Our target is a PqqD family protein from Bacteroidales. The site we are looking at is mostly helical and rich in charged side chains, with loops at its edges.

Here is the target sequence: MKIKSNLKLRRIGNRHMIVEVSDSCVNLTNVYSLNGTAARLWEMVCNGEGRTAGELAEGLCKTYDVEYGRALRDVERQIEEWEKMGLLSRRGTGD

And here is our starting binder, a nanobody of 113 residues: QVQLQESGGGLVQAGGSLRLSCAASGNILSRYSMGWYRQAPGKEREFVAAIDYSGKAHYADSVKGRFTISRDNAKNTVYLQMNSLKPEDTAVYYCASLSEYYWGQGTQVTVSS

Predicted starting complex, target first:
Amino acid sequence: MKIKSNLKLRRIGNRHMIVEVSDSCVNLTNVYSLNGTAARLWEMVCNGEGRTAGELAEGLCKTYDVEYGRALRDVERQIEEWEKMGLLSRRGTGD
Amino acid sequence: QVQLQESGGGLVQAGGSLRLSCAASGNILSRYSMGWYRQAPGKEREFVAAIDYSGKAHYADSVKGRFTISRDNAKNTVYLQMNSLKPEDTAVYYCASLSEYYWGQGTQVTVSS
Repeated sequence: MKIKSNLKLRRIGNRHMIVEVSDSCVNLTNVYSLNGTAARLWEMVCNGEGRTAGELAEGLCKTYDVEYGRALRDVERQIEEWEKMGLLSRRGTGD
Repeated sequence: QVQLQESGGGLVQAGGSLRLSCAASGNILSRYSMGWYRQAPGKEREFVAAIDYSGKAHYADSVKGRFTISRDNAKNTVYLQMNSLKPEDTAVYYCASLSEYYWGQGTQVTVSS
């Protein structure tokens, strides 16, 4: 998986947000709010803590009290949403 | 576009077996996790089984030990082997991506007592 460049994860109050940063400016029209679990998943992708949805789901199970099948379904849904939004690409990993 | 087509449903007596197939028209099985869901009349659709693209499987508690999900990436096909079938397994079975974005049209499985 390959993350779109210039995206940063920011904690703003009690919320986590993906923001686009260009030339020291934040593009406020491209701000994406995340709950805590989604923010952790985003960090795992950025840090290379999993190359596949299965590996990411295993990693989430270490942090949260969630069974693997539920974690896998949540990860697949979240990654597809991010890909459709143009925030990452599944083809960028290993290419 | 991606299309999913289930087959292999039918009528079977309790204790019997069926094998469902899900053929994908796109080349997505090697990149996406896939699953089987089912819906009995008057009930909500429920998760049955999942397989990730590496072949790791997971099952609902109600089907563990009786059902086996598998995949054949070369044939672009996912399978559900259903053994020791019970009347409670009667439902329309759907193949889907685990994102729940792509769905097949369903295949009827009826288990008679």

Residues are numbered sequentially along each chain, without an antibody numbering scheme, and every mutation is in the binder. All the structures and binding outcomes we discuss are computed, and none is measured.

On the target, the helices present Gly54, Glu55 and Glu58, then Tyr68, Gly69, Leu72, Arg73, Glu76, Arg77 and Glu80, while loops supply Thr52 and Arg90. Each candidate is built on the best design so far, the current lead, and compared with it.

## Candidate 1: Tyr53Thr

We begin in CDR2, where Tyr53 packs against the target's Thr52 and hydrogen-bonds to it. The sequence containing Tyr53Thr is predicted to bind more tightly. The threonine only grazes Thr52, so the contacts don't explain the gain; perhaps the large ring is awkward beside this target loop. This becomes the current lead.

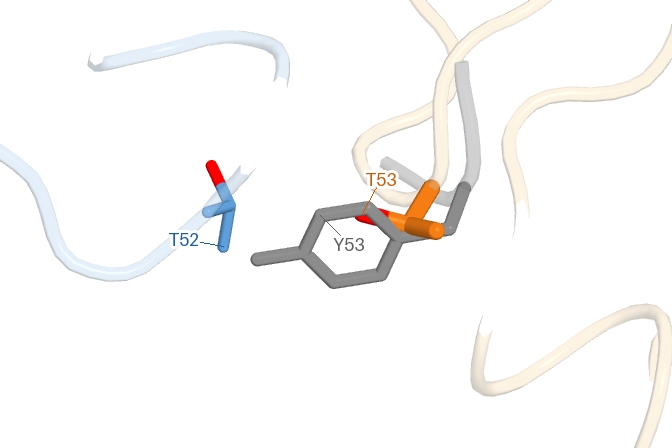
Tyr53Thr beside the target's Thr52, with the old side chain gray, the new one orange and target residues blue. These views use one predicted model apiece and draw its polar contacts as dashes; only those that persist from model to model count as bonds in the text.

## Candidate 2: Lys56Leu and Ser99Glu

In CDR2, Lys56 forms a salt bridge with the target's Glu58 and rests on Tyr68. In CDR3, Ser99 lies against the target's Glu76 and Glu80. With both mutated, predicted affinity sinks far below the current lead's, and no reliable binding arrangement emerges. Leucine cannot make the salt bridge, and glutamate would put an acid among acids. Either could be responsible, and we keep neither.

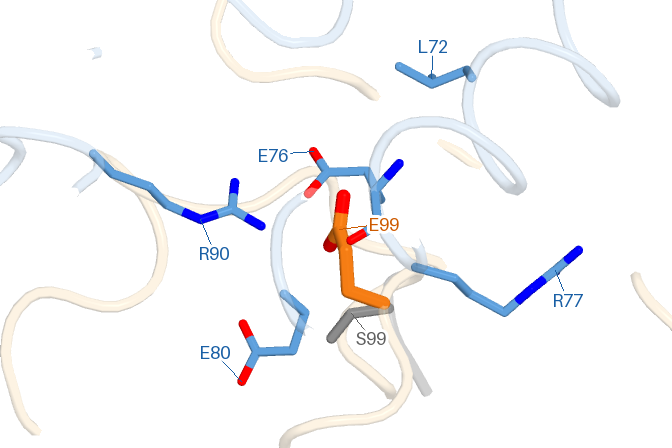
Ser99Glu overlaid on the earlier design's pose, near the target's Glu76 and Glu80.

## Candidate 3: Leu98Gly

Leu98, in CDR3, packs against the target's Leu72 and Glu76. We change it to glycine, and what follows is a predicted enhancement of binding. Gly98 only brushes Leu72, Arg73 and Glu76, but the whole nanobody shifts. Its framework Phe47 moves from the target's Arg73 onto Tyr68 and Gly69, and its Asp52 gives up a hydrogen bond to Tyr68. Removing the side chain probably lets the binder settle more comfortably against the helix. The current lead now carries Thr53 and Gly98.

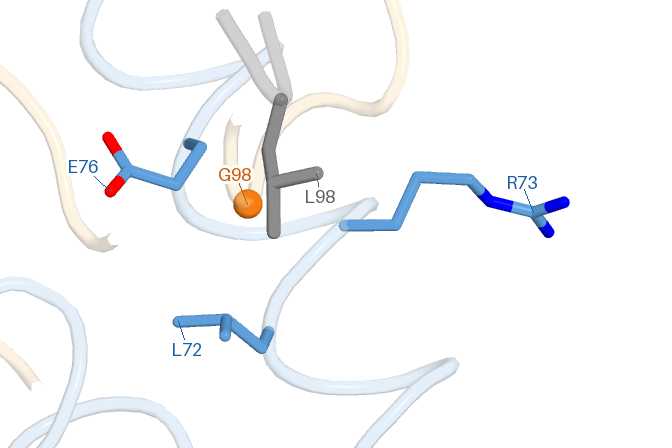
Leu98Gly facing the target's Leu72, Arg73 and Glu76.

## Candidate 4: Asp52Tyr and Ser99Gln

The binder's Asp52, in CDR2, now hydrogen-bonds to the target's Thr52 and packs on Thr52 and Gly54. Ser99 makes a backbone hydrogen bond to the target's Arg77. The sequence with both mutations is expected to bind far more loosely, and has no dependable placement. Both replacements are larger, so crowding is plausible, though we cannot say at which position.

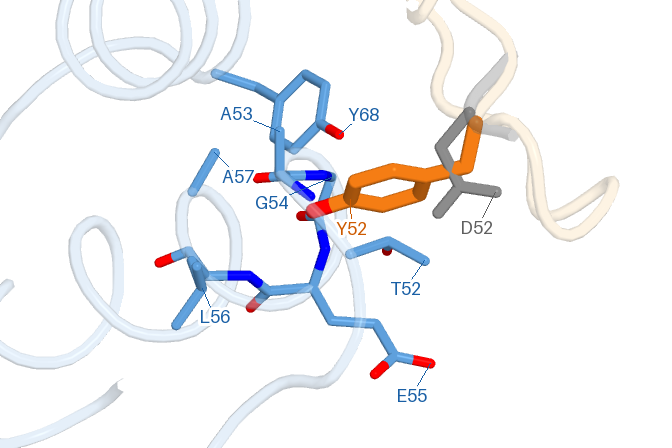
Asp52Tyr overlaid on the earlier design's pose, near the target's Thr52, Gly54 and Tyr68.

## Candidate 5: Ser30Lys and Ala50Val

Ser30, in CDR1, skims the target's Thr93, and Ala50, in CDR2, just reaches its Tyr68 and Leu72. This variant's predicted affinity falls below the current lead's. Lys30 finds no lasting partner, while Val50 packs on Tyr68 and Leu72. Extra hydrophobic contact need not mean a better fit: valine may hold the surfaces apart, although the lysine could also be the cause.

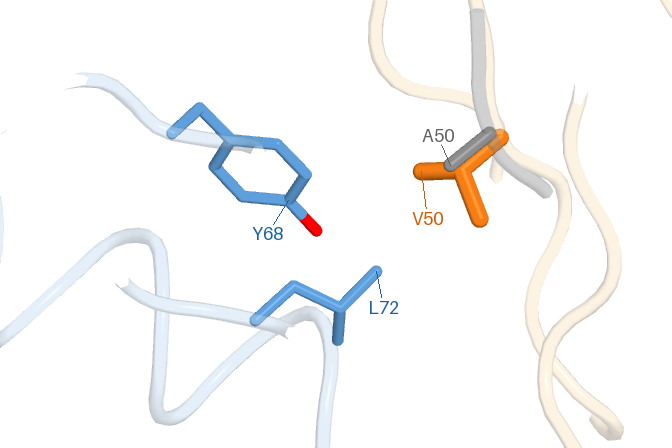
Ala50Val beside the target's Tyr68 and Leu72.

## Candidate 6: Gly98Glu

Gly98 sits lightly against the target's Leu72, Arg73 and Glu76. We change it to glutamate, and the computed result is a severe impairment, with no trustworthy pose. Although Arg73 might offer a partner, the mutation probably forces bulk into a tight space and brings negative charge near Glu76.

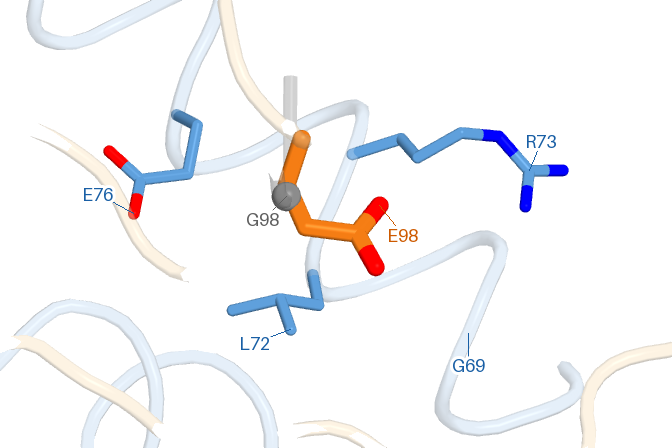
Gly98Glu with the target's Gly69, Leu72, Arg73 and Glu76.

## Candidate 7: His58Tyr and Glu100His

His58, in CDR2, packs on the target's Tyr68 and hydrogen-bonds to it. Glu100, in CDR3, leans on the target's Arg73. The sequence containing both mutations is predicted to bind about as tightly as the current lead, which stays.

Tyr58 spreads across the target's Gly54, Glu58 and Tyr68 and hydrogen-bonds to the Glu55 backbone. His100 still touches Arg73, but the binder's Tyr32 slips off the target's Arg90. Gains and losses may be cancelling.

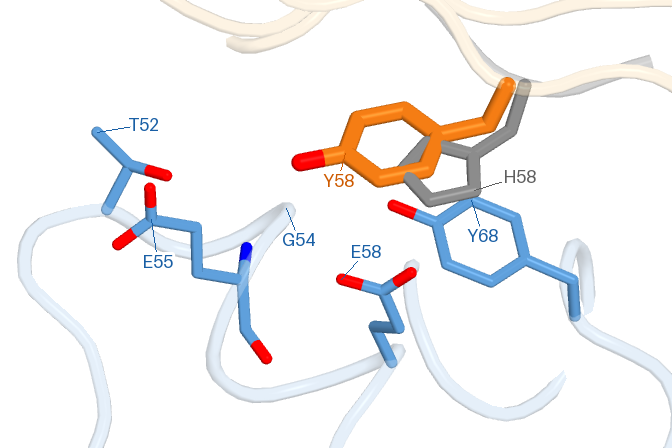
His58Tyr among the target's Gly54, Glu55, Glu58 and Tyr68.

## Candidate 8: Asp52Glu and Glu100His

The binder's Asp52 holds the target's Thr52 and Gly54, while Glu100 touches its Arg73. With both mutated, modelled affinity drops far below the current lead's, and the placement becomes uncertain. His100 was tolerated alongside Tyr58, so suspicion falls on the glutamate at 52, whose extra length may spoil the hydrogen bond to Thr52. This pair cannot prove it.

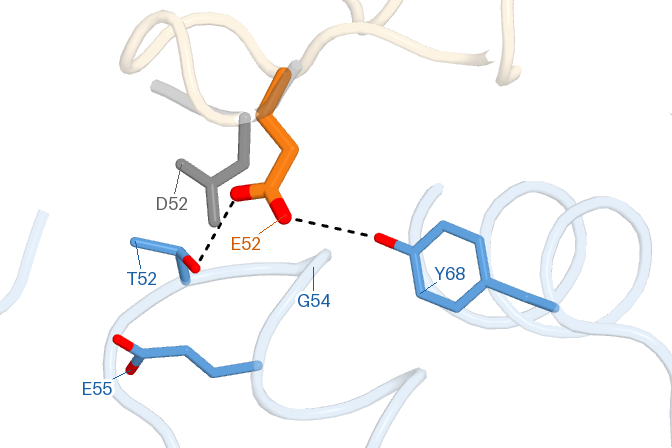
Asp52Glu near the target's Thr52, Gly54, Glu55 and Tyr68.

## Candidate 9: Ser33Asn and Ser99Ala

Ser33, in CDR1, packs on the target's Leu72 and hydrogen-bonds to Glu76 through both backbone and side chain. Ser99 bonds through its backbone to the target's Arg77. Changing both brings a large predicted impairment, and no convincing complex. Alanine could in principle keep a backbone bond, which points tentatively to asparagine fitting poorly beside Glu76.

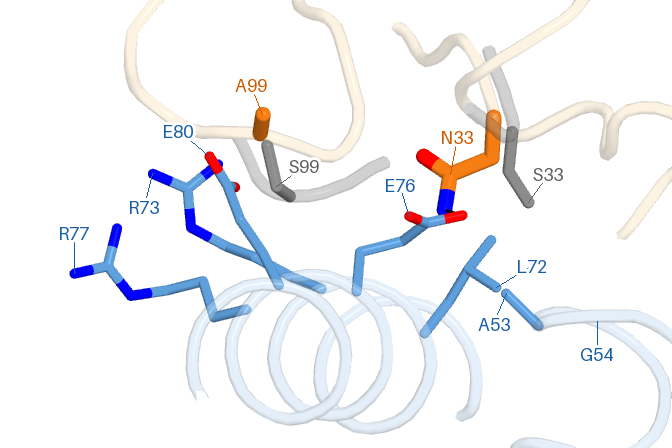
Ser33Asn and Ser99Ala with the target's Leu72, Glu76 and Arg77.

## Candidate 10: Ser54Gly

The binder's Ser54, in CDR2, makes only glancing contact with the target's Thr52. The sequence containing Ser54Gly is expected to bind with much the same tightness. Glycine grazes Thr52 too, and the binder's Asp52 comes near the like-charged Glu55 of the target. The serine's hydroxyl seems dispensable, but we gain nothing and keep the current lead.

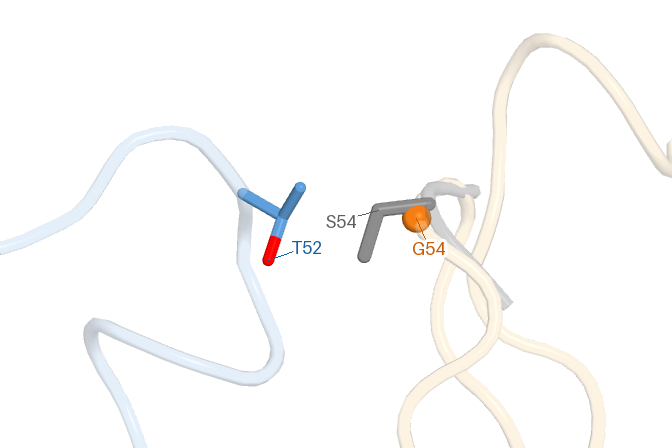
Ser54Gly beside the target's Thr52.

## Candidate 11: Tyr101Phe

Tyr101, in CDR3, lies against the target's Arg77. The Tyr101Phe variant's predicted affinity stays roughly level with the current lead's. Phenylalanine packs on the same arginine, suggesting that the ring makes this contact and the hydroxyl adds little. The tyrosine stays.

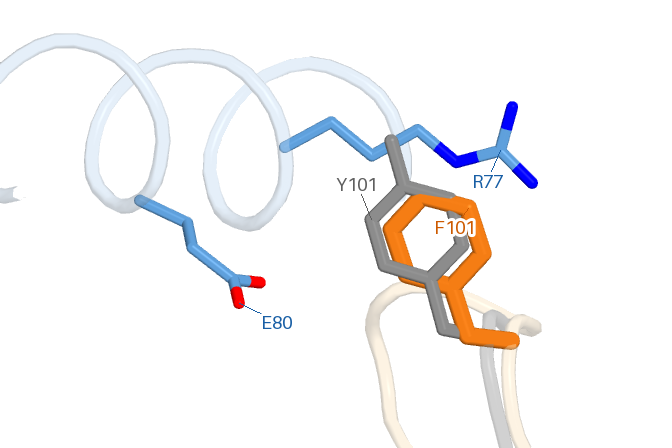
Tyr101Phe with the target's Arg77 and Glu80.

## Candidate 12: Arg31Ser and Ser33Asp

Arg31, in CDR1, forms a salt bridge with the target's Glu83 and a backbone hydrogen bond to Arg90, whose like charge is close by. Ser33 engages the target's Leu72 and Glu76. We mutate both, and predicted binding is badly impaired.

Ser31 has no stable contact, and the binder's Tyr32 leaves Arg90. Asp33 still packs on Leu72 and Glu76, but repulsion replaces the hydrogen bonding to that glutamate. Both mutations may contribute.

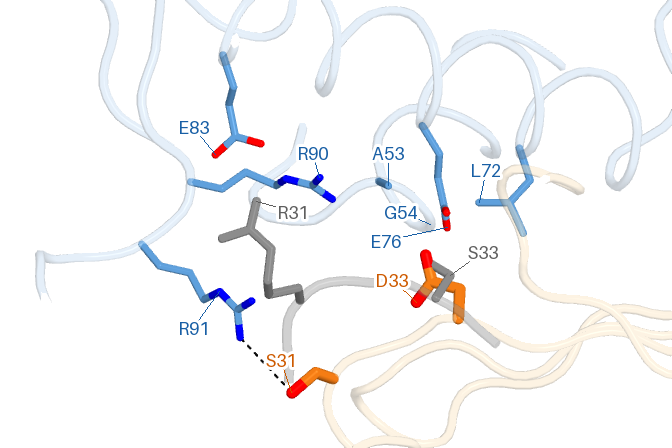
Arg31Ser and Ser33Asp with the target's Leu72, Glu76, Glu83 and Arg90.

## Candidate 13: Ser33Met

Now Ser33, with its contacts to the target's Leu72 and Glu76, changes alone. The sequence containing Ser33Met is predicted to bind more loosely. Methionine packs on the target's Gly54 and Leu72 and keeps the backbone bond to Glu76, but loses the side-chain bond. The added packing apparently does not repay the missing hydroxyl.

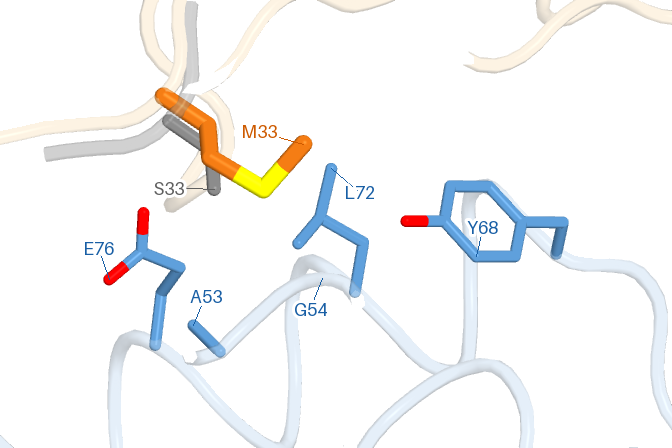
Ser33Met among the target's Gly54, Leu72 and Glu76.

## Candidate 14: Ser33Asp and Gly98Glu

Ser33 hydrogen-bonds to the target's Glu76, and Gly98 brushes the same residue along with Leu72 and Arg73. This variant's computed affinity sinks far below the current lead's, and its pose cannot be pinned down. Gly98Glu was already damaging alone, and a further acid near Glu76 probably adds repulsion.

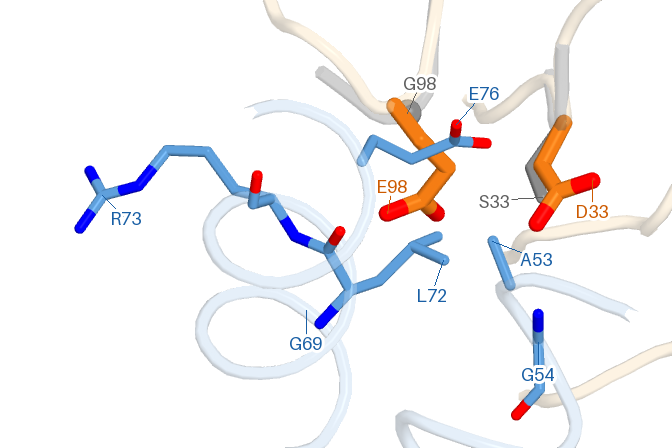
Ser33Asp and Gly98Glu overlaid on the earlier design's pose, around the target's Leu72, Arg73 and Glu76.

## Candidate 15: Gly98Ile

Here Gly98, in light contact with the target's Leu72, Arg73 and Glu76, becomes isoleucine. What follows is a large predicted loss of binding.

Ile98 packs on Leu72 and Arg73, and nearby binder residues gain contacts along that helix. But the binder's Phe47 leaves the target's Tyr68 and Gly69, and its Asp52 loses the hydrogen bond to Thr52. The side chain seems to act as a wedge. Leucine, glutamate and isoleucine all fare worse than glycine here, so space is the likely constraint.

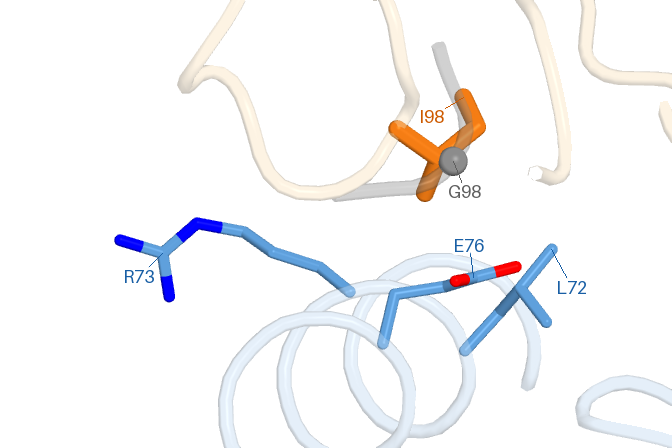
Gly98Ile facing the target's Leu72, Arg73 and Glu76.

## Candidate 16: Ser33Thr

We return to Ser33, which rests on the target's Leu72 and bonds to Glu76. The sequence containing Ser33Thr is modelled to bind with essentially unchanged tightness. Threonine preserves the packing and the hydrogen bonding, though the binder's Asp52 draws near the target's Glu55. A small hydroxyl side chain appears to be what suits Glu76. We keep the serine.

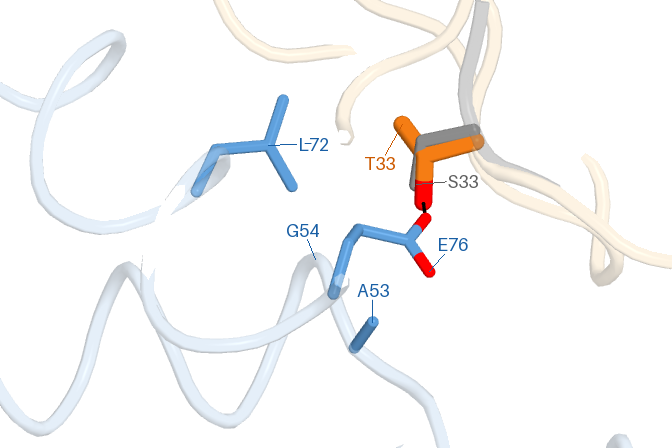
Ser33Thr beside the target's Leu72 and Glu76.

## Candidate 17: Tyr32Gln and His58Tyr

Tyr32, in CDR1, packs on the target's Arg90, while His58 packs on and bonds to its Tyr68. With both mutated, predicted affinity rises above the current lead's.

Tyr58 again covers the target's Gly54, Glu58 and Tyr68 and reaches the Glu55 backbone. Gln32 just skims Glu76 and Arg90. The binder's Arg31 loses its salt bridge to Glu83 but also escapes Arg90's like charge. The broader CDR2 contact may help, yet Tyr58 brought no net gain alongside His100, so the credit belongs to the pair. Both join the current lead.

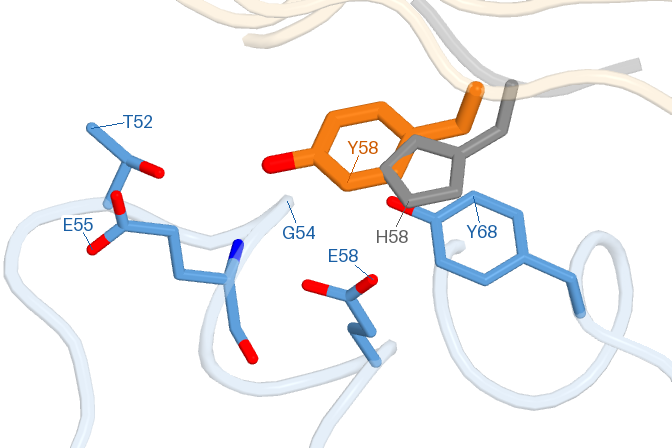
His58Tyr with the target's Gly54, Glu55, Glu58 and Tyr68.

## Candidate 18: Gln32Tyr and Tyr58Asn

Gln32 lightly touches the target's Glu76 and Arg90, and Tyr58 spans its Gly54, Glu55, Glu58 and Tyr68. We change both, and the prediction is impaired binding. The restored Tyr32 only grazes Glu76, Glu80 and Arg90. Asn58 packs on and hydrogen-bonds to Tyr68 but reaches none of tyrosine's other partners. That smaller footprint is a plausible cause, though the mutations are not separated.

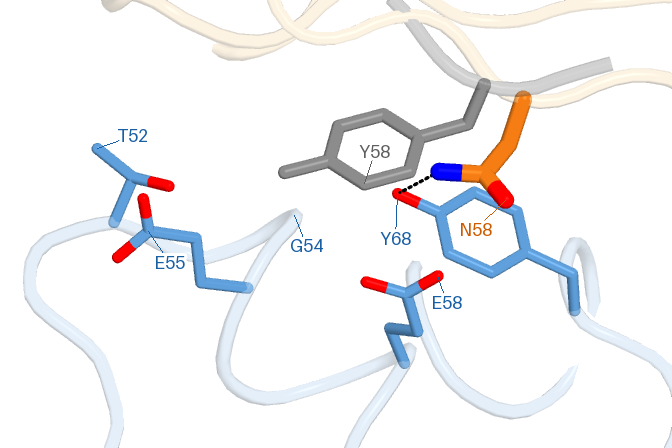
Tyr58Asn near the target's Gly54, Glu55, Glu58 and Tyr68.

## What this target wants

The best design overall is candidate 17, carrying Tyr32Gln, Tyr53Thr, His58Tyr and Leu98Gly. It is predicted to bind far better than the starting nanobody, with moderate confidence in the modelled interface.

Here is its sequence: QVQLQESGGGLVQAGGSLRLSCAASGNILSRQSMGWYRQAPGKEREFVAAIDTSGKAYYADSVKGRFTISRDNAKNTVYLQMNSLKPEDTAVYYCASGSEYYWGQGTQVTVSS

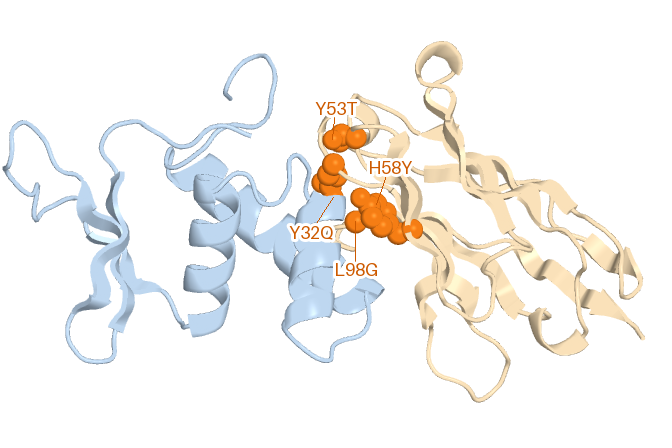
The final complex, with the target pale blue, the binder pale orange and side chains that differ from the start as orange spheres.

The predictions favor a binder that sits close to the target's helices. They favor glycine at 98, opposite Leu72 and Arg73, in a pose where the binder's Phe47 rests on Tyr68 and Gly69. At 33 they favor serine or threonine, offering a hydroxyl to the target's Glu76.

In CDR2, the favored arrangement has a short aspartate at 52 bonding to the target's Thr52, threonine over tyrosine at 53, and lysine at 56 pairing with the target's Glu58. It also has tyrosine at 58, accompanied by glutamine at 32. Apart from position 53, that evidence comes from paired mutations.

Around the rim, the backbones of binder residues 31 and 99 bond to the target's Arg90 and Arg77, Glu100 lies on Arg73, and either tyrosine or phenylalanine at 101 covers Arg77.

The predictions argue against bulk at 98, acids facing the target's Glu76, trading the hydroxyl at 33 for hydrophobic packing and, less certainly, larger side chains at 50 and 52.